# Mutations in a nanobody modelled against an SseB C-terminal domain-containing protein

Target, an SseB protein C-terminal domain-containing protein from Pseudomonadaceae: MSSTIHSTHYADSPDLALAALRHPTLEQALSSACAQLAVREAYLAALRDPAIGPQPRLLLAISGADVRGQRRLAALVAELLPDEVELDLIELADDNLSRAVRERCQAFYCA

Starting nanobody (the first reference), numbered sequentially: QVQLQESGGGLVQPGGSLRLSCAASGTIFSLNSMGWYRQAPGKERELVASIGFTGKTRYAESVEGRFTISRDNVKNTLYLQMNSLKPEDTAMYYCRDFYGTSWGQGTQVTVSS

A model of the two together, with the target as the first chain:
Amino acid sequence: MSSTIHSTHYADSPDLALAALRHPTLEQALSSACAQLAVREAYLAALRDPAIGPQPRLLLAISGADVRGQRRLAALVAELLPDEVELDLIELADDNLSRAVRERCQAFYCA
Amino acid sequence: QVQLQESGGGLVQPGGSLRLSCAASGTIFSLNSMGWYRQAPGKERELVASIGFTGKTRYAESVEGRFTISRDNVKNTLYLQMNSLKPEDTAMYYCRDFYGTSWGQGTQVTVSS
């Protein structure tokens, strides 16, 4: 576990993977909420980055919603997923992870 | 563009307690998972404790039962309560949003008899 191998919080290596995640039932439920909460785009992805920790991280990446909308989406995710499954909500920005999400994944919601 | 500042370290005897704080500056506190990491001299930095946006916590085996991570969204502050400290806990401690891009200066914890 190296704290210095990445210019971002992920790196291009055989062990690092960012992949689109497809879950039609979850995507449908979240799409309805995204429309109500002024989300512009939303993606599901899986990220494995040893610098964060040994476990893969599931991501809901969005743009558009304010903090209150983000909190409501987080509450819906927590309600829909089993307790042992963690999903991080991230706000898309001008950084390497966000660019990778947009390049390697397809939005399940676009306004 | 959240900036994080660690504090609360110090010198303490074995069995003692310390509470570390991580103050976030900026307009929006992160909704991502956050964590405390530590690095002892000559060792790699390791994740010690984490807390997700739903409040779920996880701990390294070496600290489970002795350390407690918590978050105050009103004060935009992350805490690490460290009890029953051992010499092996001596390290520089850092807080971080899991998806952040830089490390702060950290706060030194020294446990010495």

All structures and effects on binding were computed, and none has been tested experimentally.

## Phe98→Gly and Gly100→Ser

In the nanobody's CDR3, Phe98 rested against target Ile52 and Arg57, while Gly100 had no stable contact. Mutating both sent computed binding sharply down, and no reliable pose emerged. Losing the aromatic ring may have mattered, but the two effects could not be separated.

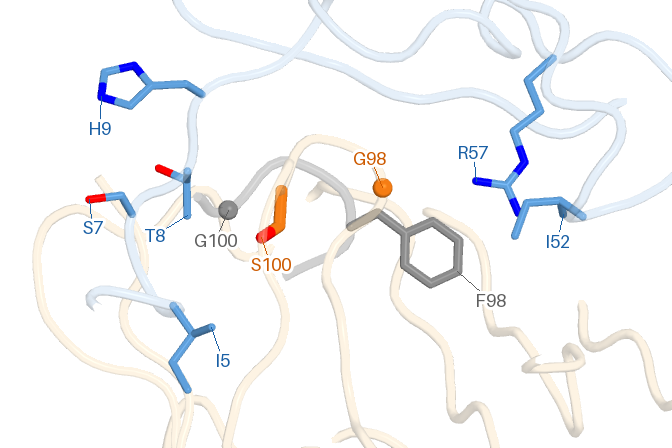
Phe98→Gly and Gly100→Ser near target Ile52 and Arg57, with old side chains gray, new ones orange and target residues blue. Throughout, dashed lines are the polar contacts of just the one model drawn; the text counts only contacts that most of the models share.

## Lys56→Asn

Lys56 in CDR2 lay against target Asp83 and hydrogen-bonded to its backbone. Predicted affinity decreased with asparagine, which only grazed target Glu86 in a shifted pose; binder Phe53 also left target Asp88. A long, positive side chain probably suited this acidic loop better.

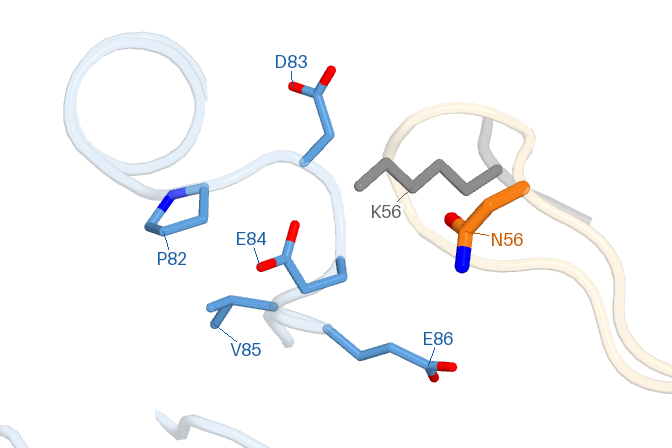
Lys56→Asn beside target Asp83 and Glu86.

## Ser33→Gln

Ser33 in CDR1 formed hydrogen bonds with target Arg57 and Asp88. The glutamine mutant ranked lower and could not be placed confidently. Although glutamine also forms hydrogen bonds, it was perhaps too long for partners within a serine's reach.

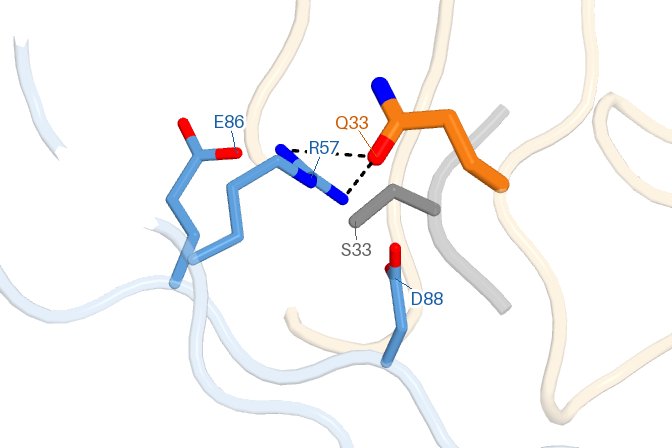
Ser33→Gln with target Arg57 and Asp88.

## Ile28→Val and Asn32→Phe

In CDR1, Ile28 packed against target Val67, and Asn32 brushed target Leu89 and Ile90. Computed binding went up, and this mutant became the reference.

Val28 only skimmed target Arg71, and Phe32 found no lasting partner. The pose shifted, however: binder Ser33 packed against target Asp88, Phe53 reached target Val77, and Lys56 hydrogen-bonded to the backbone of target Pro82. The benefit therefore seemed indirect and could not be assigned to either mutation.

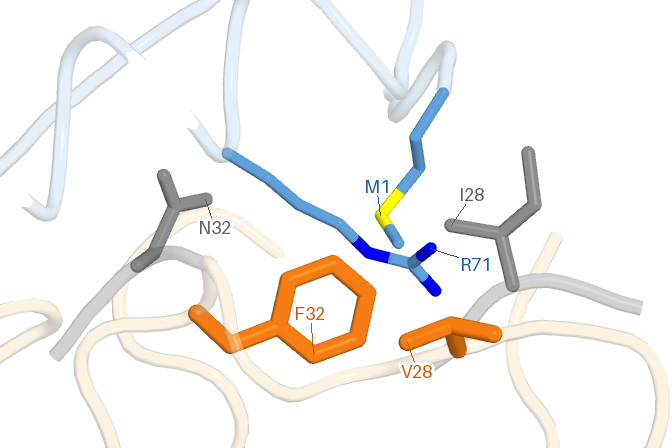
Ile28→Val and Asn32→Phe near target Met1 and Arg71, with the old binder superposed on the new pose.

## Phe53→Arg and Phe98→Ser

Phe53 in CDR2 sat among target Ala74, Val77, Leu87, Asp88 and Leu89, and Phe98 still met target Ile52 and Arg57. Predicted affinity decreased steeply, leaving no credible pose. Both mutations put polar groups on largely nonpolar surfaces, and either could have been responsible.

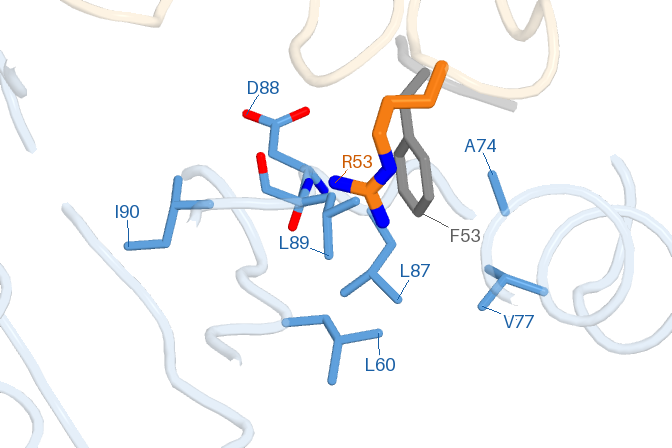
Phe53→Arg near target Ala74, Val77 and Leu87, with the mutant superposed on the earlier design's pose.

## Gly52→Ala

Gly52 in CDR2 lightly touched target Glu86 and Asp88. The mutant ranked lower. Alanine kept those faint contacts, but binder Lys56 moved against target Glu86 and lost its hydrogen bonds to the backbone of target Pro82 and Val85. Even a methyl group may have disturbed the loop's fit.

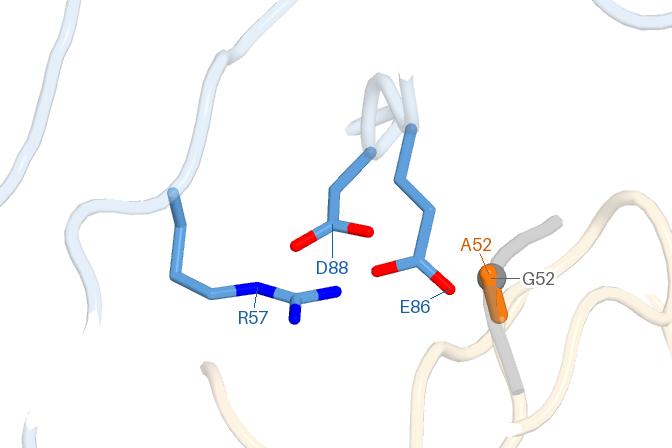
Gly52→Ala beside target Glu86 and Asp88.

## Thr27→Asn and Arg96→Lys

Thr27 in CDR1 had no persistent contact, and Arg96 in CDR3 just reached target His6 and Ala51. Computed binding was essentially unchanged, so the reference was retained. The Asn27 backbone hydrogen-bonded to target Arg71, whereas Lys96 had no steady partner and binder Thr101 left target Thr4. These changes may have been minor or may have cancelled.

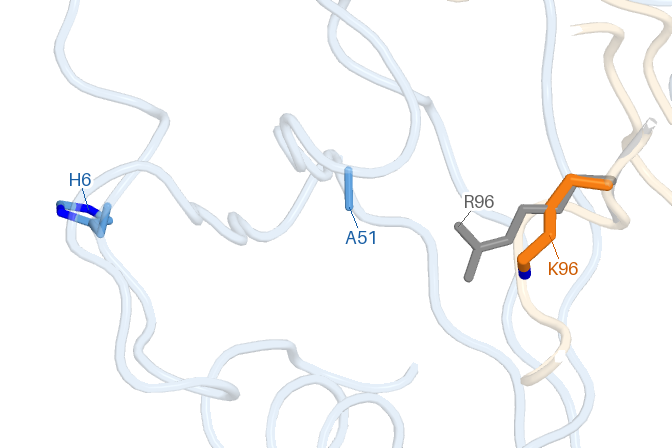
Arg96→Lys with target His6 and Ala51.

## Phe53→Ala

This mutation removed the ring lying between target Ala74 and Val77, in a helix, and Leu87 to Leu89. Predicted affinity decreased greatly. Ala53 touched only Leu87, joined there by binder Thr54, and in the altered pose binder Tyr37 and Tyr99 lost target Ile52. The ring apparently both filled a hydrophobic patch and helped orient the nanobody.

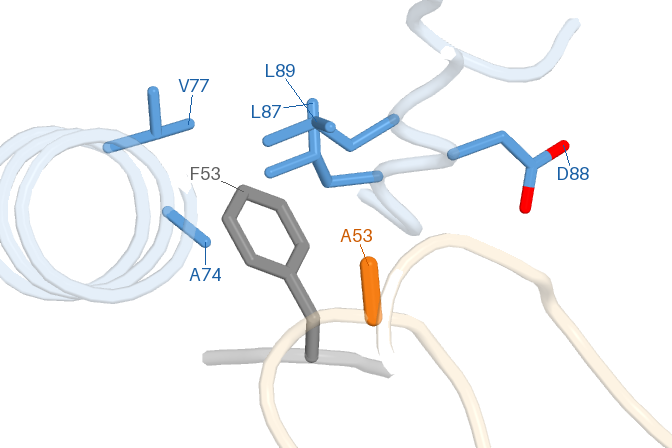
Phe53→Ala among target Ala74, Val77, Leu87 and Leu89.

## Ser50→Trp

Ser50 in CDR2 made glancing contact with target Arg57 and Glu86. With tryptophan the design ranked far lower and had no dependable pose. There was probably too little room for an indole ring beside these charged residues.

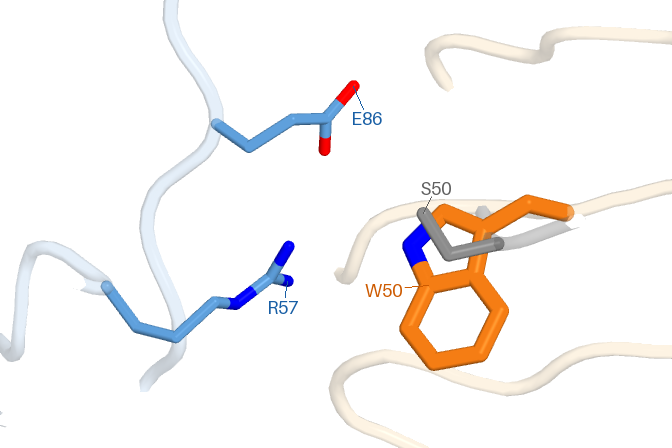
Ser50→Trp near target Arg57 and Glu86.

## Tyr99→Val

Tyr99 in CDR3 packed against target Ile52, Leu59, Asp88, Ile90 and Leu97, and hydrogen-bonded to Asp88. Computed binding went far down, and the model settled on no confident pose. Valine is hydrophobic but presumably lacked the reach to fill this site, and its side chain cannot form a hydrogen bond.

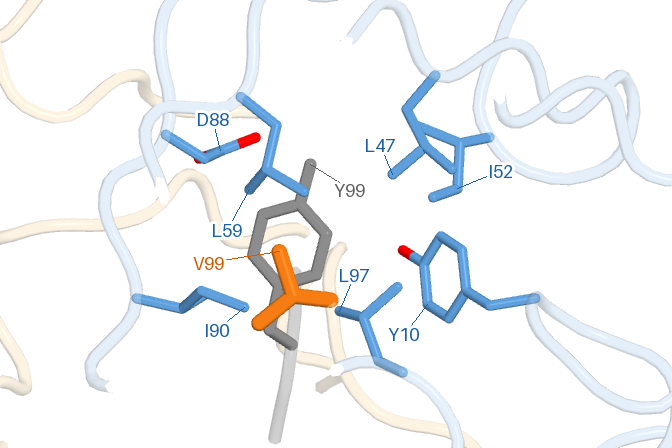
Tyr99→Val among target Leu59, Asp88, Ile90 and Leu97.

## Leu31→Thr

Leu31 in CDR1 leaned on the helical target residues Gln70 and Arg71. Predicted affinity increased, making this mutant the reference.

Threonine preserved that packing and added a hydrogen bond to Gln70. As the pose adjusted, binder Phe53 gained target Leu73 and Thr54 gained target Ala74, although Lys56 lost its bond to the backbone of target Val85. A smaller, polar residue seemingly matched this polar part of the helix and let CDR2 settle against it.

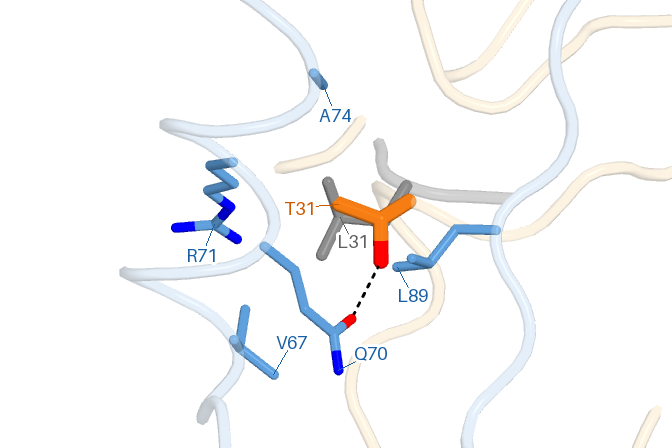
Leu31→Thr beside target Gln70 and Arg71.

## Tyr99→Val in the Thr31 background

Valine was introduced into the new reference, where Tyr99 kept its earlier partners and also touched target Tyr10. The mutant ranked much lower, again without a trustworthy pose. The added CDR1 hydrogen bond evidently could not compensate for the missing tyrosine.

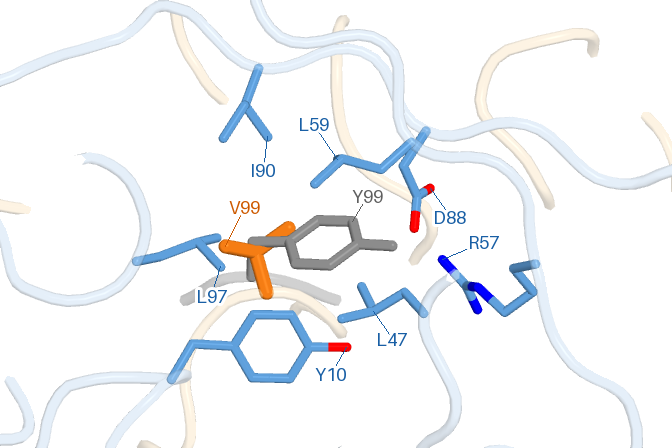
Tyr99→Val with target Tyr10, Leu59, Asp88 and Ile90.

## Gly52→Phe and Thr54→Ser

In CDR2, Gly52 now had no steady contact, while Thr54 packed against target Ala74, Val77 and Ala78. Computed binding went down substantially.

Phe52 met target Arg57 and Glu86, Ser54 hydrogen-bonded to Glu86, and binder Thr101 reached target Asp95. However, the shifted pose separated binder Thr31, Phe53 and Lys56 from target Gln70, Leu73 and Pro82, respectively. Crowding at position 52 would agree with the alanine result, though Thr54→Ser may also have contributed.

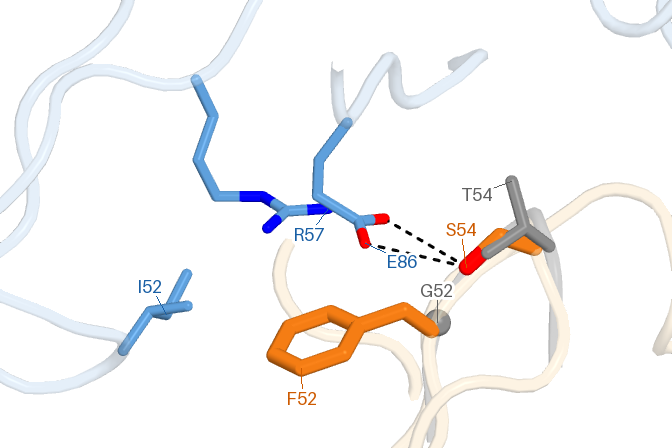
Gly52→Phe and Thr54→Ser near target Arg57 and Glu86, with the old binder superposed on the new pose.

## Phe53→Glu and Arg58→Leu

Phe53 occupied its hydrophobic patch, now including target Leu73, and Arg58 in CDR2 formed a salt bridge with target Glu86. A large decrease in predicted affinity followed, with no convincing pose. Placing a carboxylate in a nonpolar site and removing an ion pair were both plausible causes.

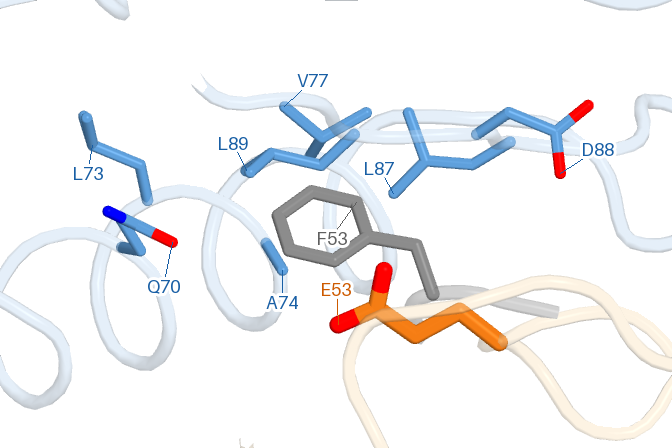
Phe53→Glu among target Leu73, Val77, Leu87 and Asp88.

## Ser50→Asn

In this reference, Ser50 only grazed target Glu86. The asparagine mutant ranked far lower. Asn50 brushed target Arg57 instead, and the pose moved, bringing binder Arg58 near the like-charged Arg57. Binder Ser30 lost its hydrogen bond to target Arg71, and Ser33 lost target Asp88. As with tryptophan, a residue larger than serine seemed difficult to accommodate.

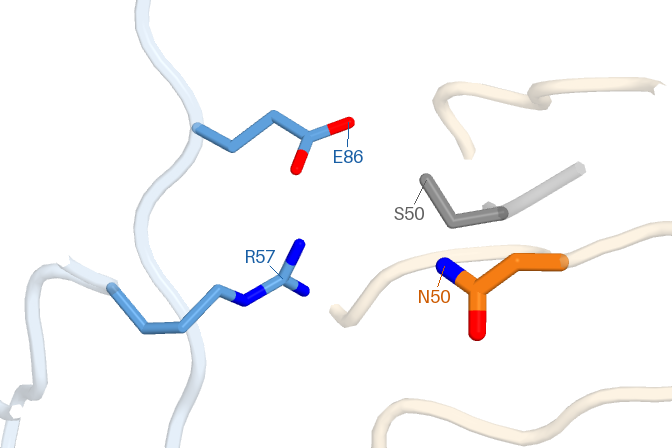
Ser50→Asn near target Arg57 and Glu86.

## Tyr99→Ile and Thr101→Phe

In CDR3, Tyr99 held its hydrophobic contacts and its hydrogen bond to target Asp88, while Thr101 skimmed target Ser7 and Thr8. Computed binding went markedly down, and the pose was unresolved. Like valine, isoleucine lacks both ring and hydroxyl, although an effect of Phe101 could not be excluded.

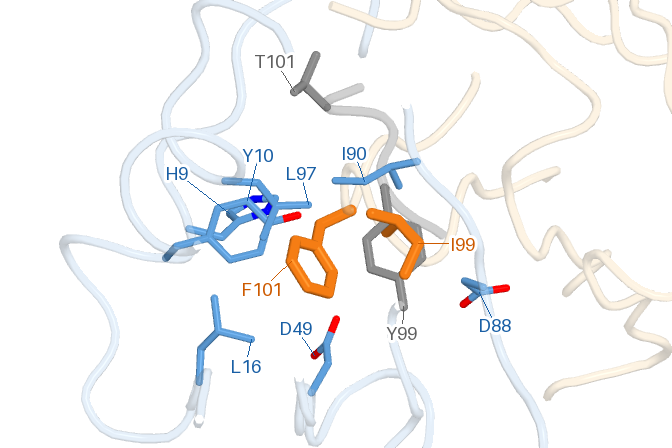
Tyr99→Ile and Thr101→Phe near target Tyr10, Asp88 and Ile90.

## The final design and the target's preferences

The best design carried Ile28→Val, Leu31→Thr and Asn32→Phe. It ranked far higher than the starting nanobody, and its interface was predicted with moderate confidence.

Final sequence: QVQLQESGGGLVQPGGSLRLSCAASGTVFSTFSMGWYRQAPGKERELVASIGFTGKTRYAESVEGRFTISRDNVKNTLYLQMNSLKPEDTAMYYCRDFYGTSWGQGTQVTVSS

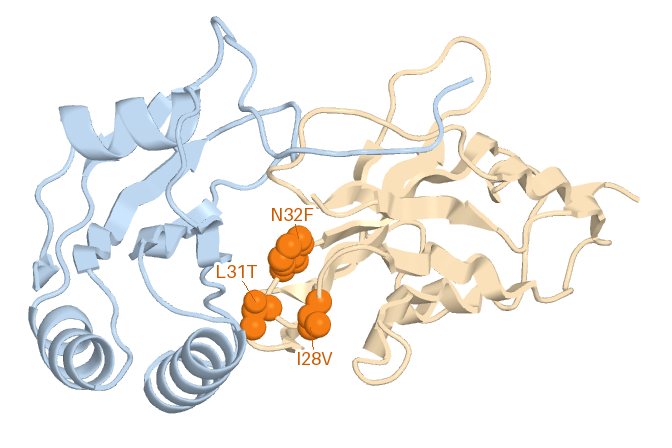
The final complex, with the target pale blue, the binder pale orange and the side chains that differ from the start as orange spheres.

The predictions favored two aromatic anchors on the binder: Phe53 against target Leu73, Ala74, Val77, Leu87 and Leu89, and Tyr99 against target Tyr10, Ile52, Leu59, Ile90 and Leu97, with a hydrogen bond to Asp88. Phe98, on target Ile52 and Arg57, may also have mattered but was never mutated alone.

Around these anchors, the models favored small hydroxyl-bearing residues, with Thr31 bonding to target Gln70 and Ser33 to target Asp88. Positive side chains suited the target's acidic loop, with Lys56 beside Asp83 and, less firmly established, Arg58 paired with Glu86.

The predictions argued against shrinking either anchor, adding charge at binder position 53 (tested only alongside other mutations), shortening Lys56, or enlarging Ser33, Ser50 or Gly52. Although the last two hardly touched the target, they appeared to need to stay small for the other contacts to form.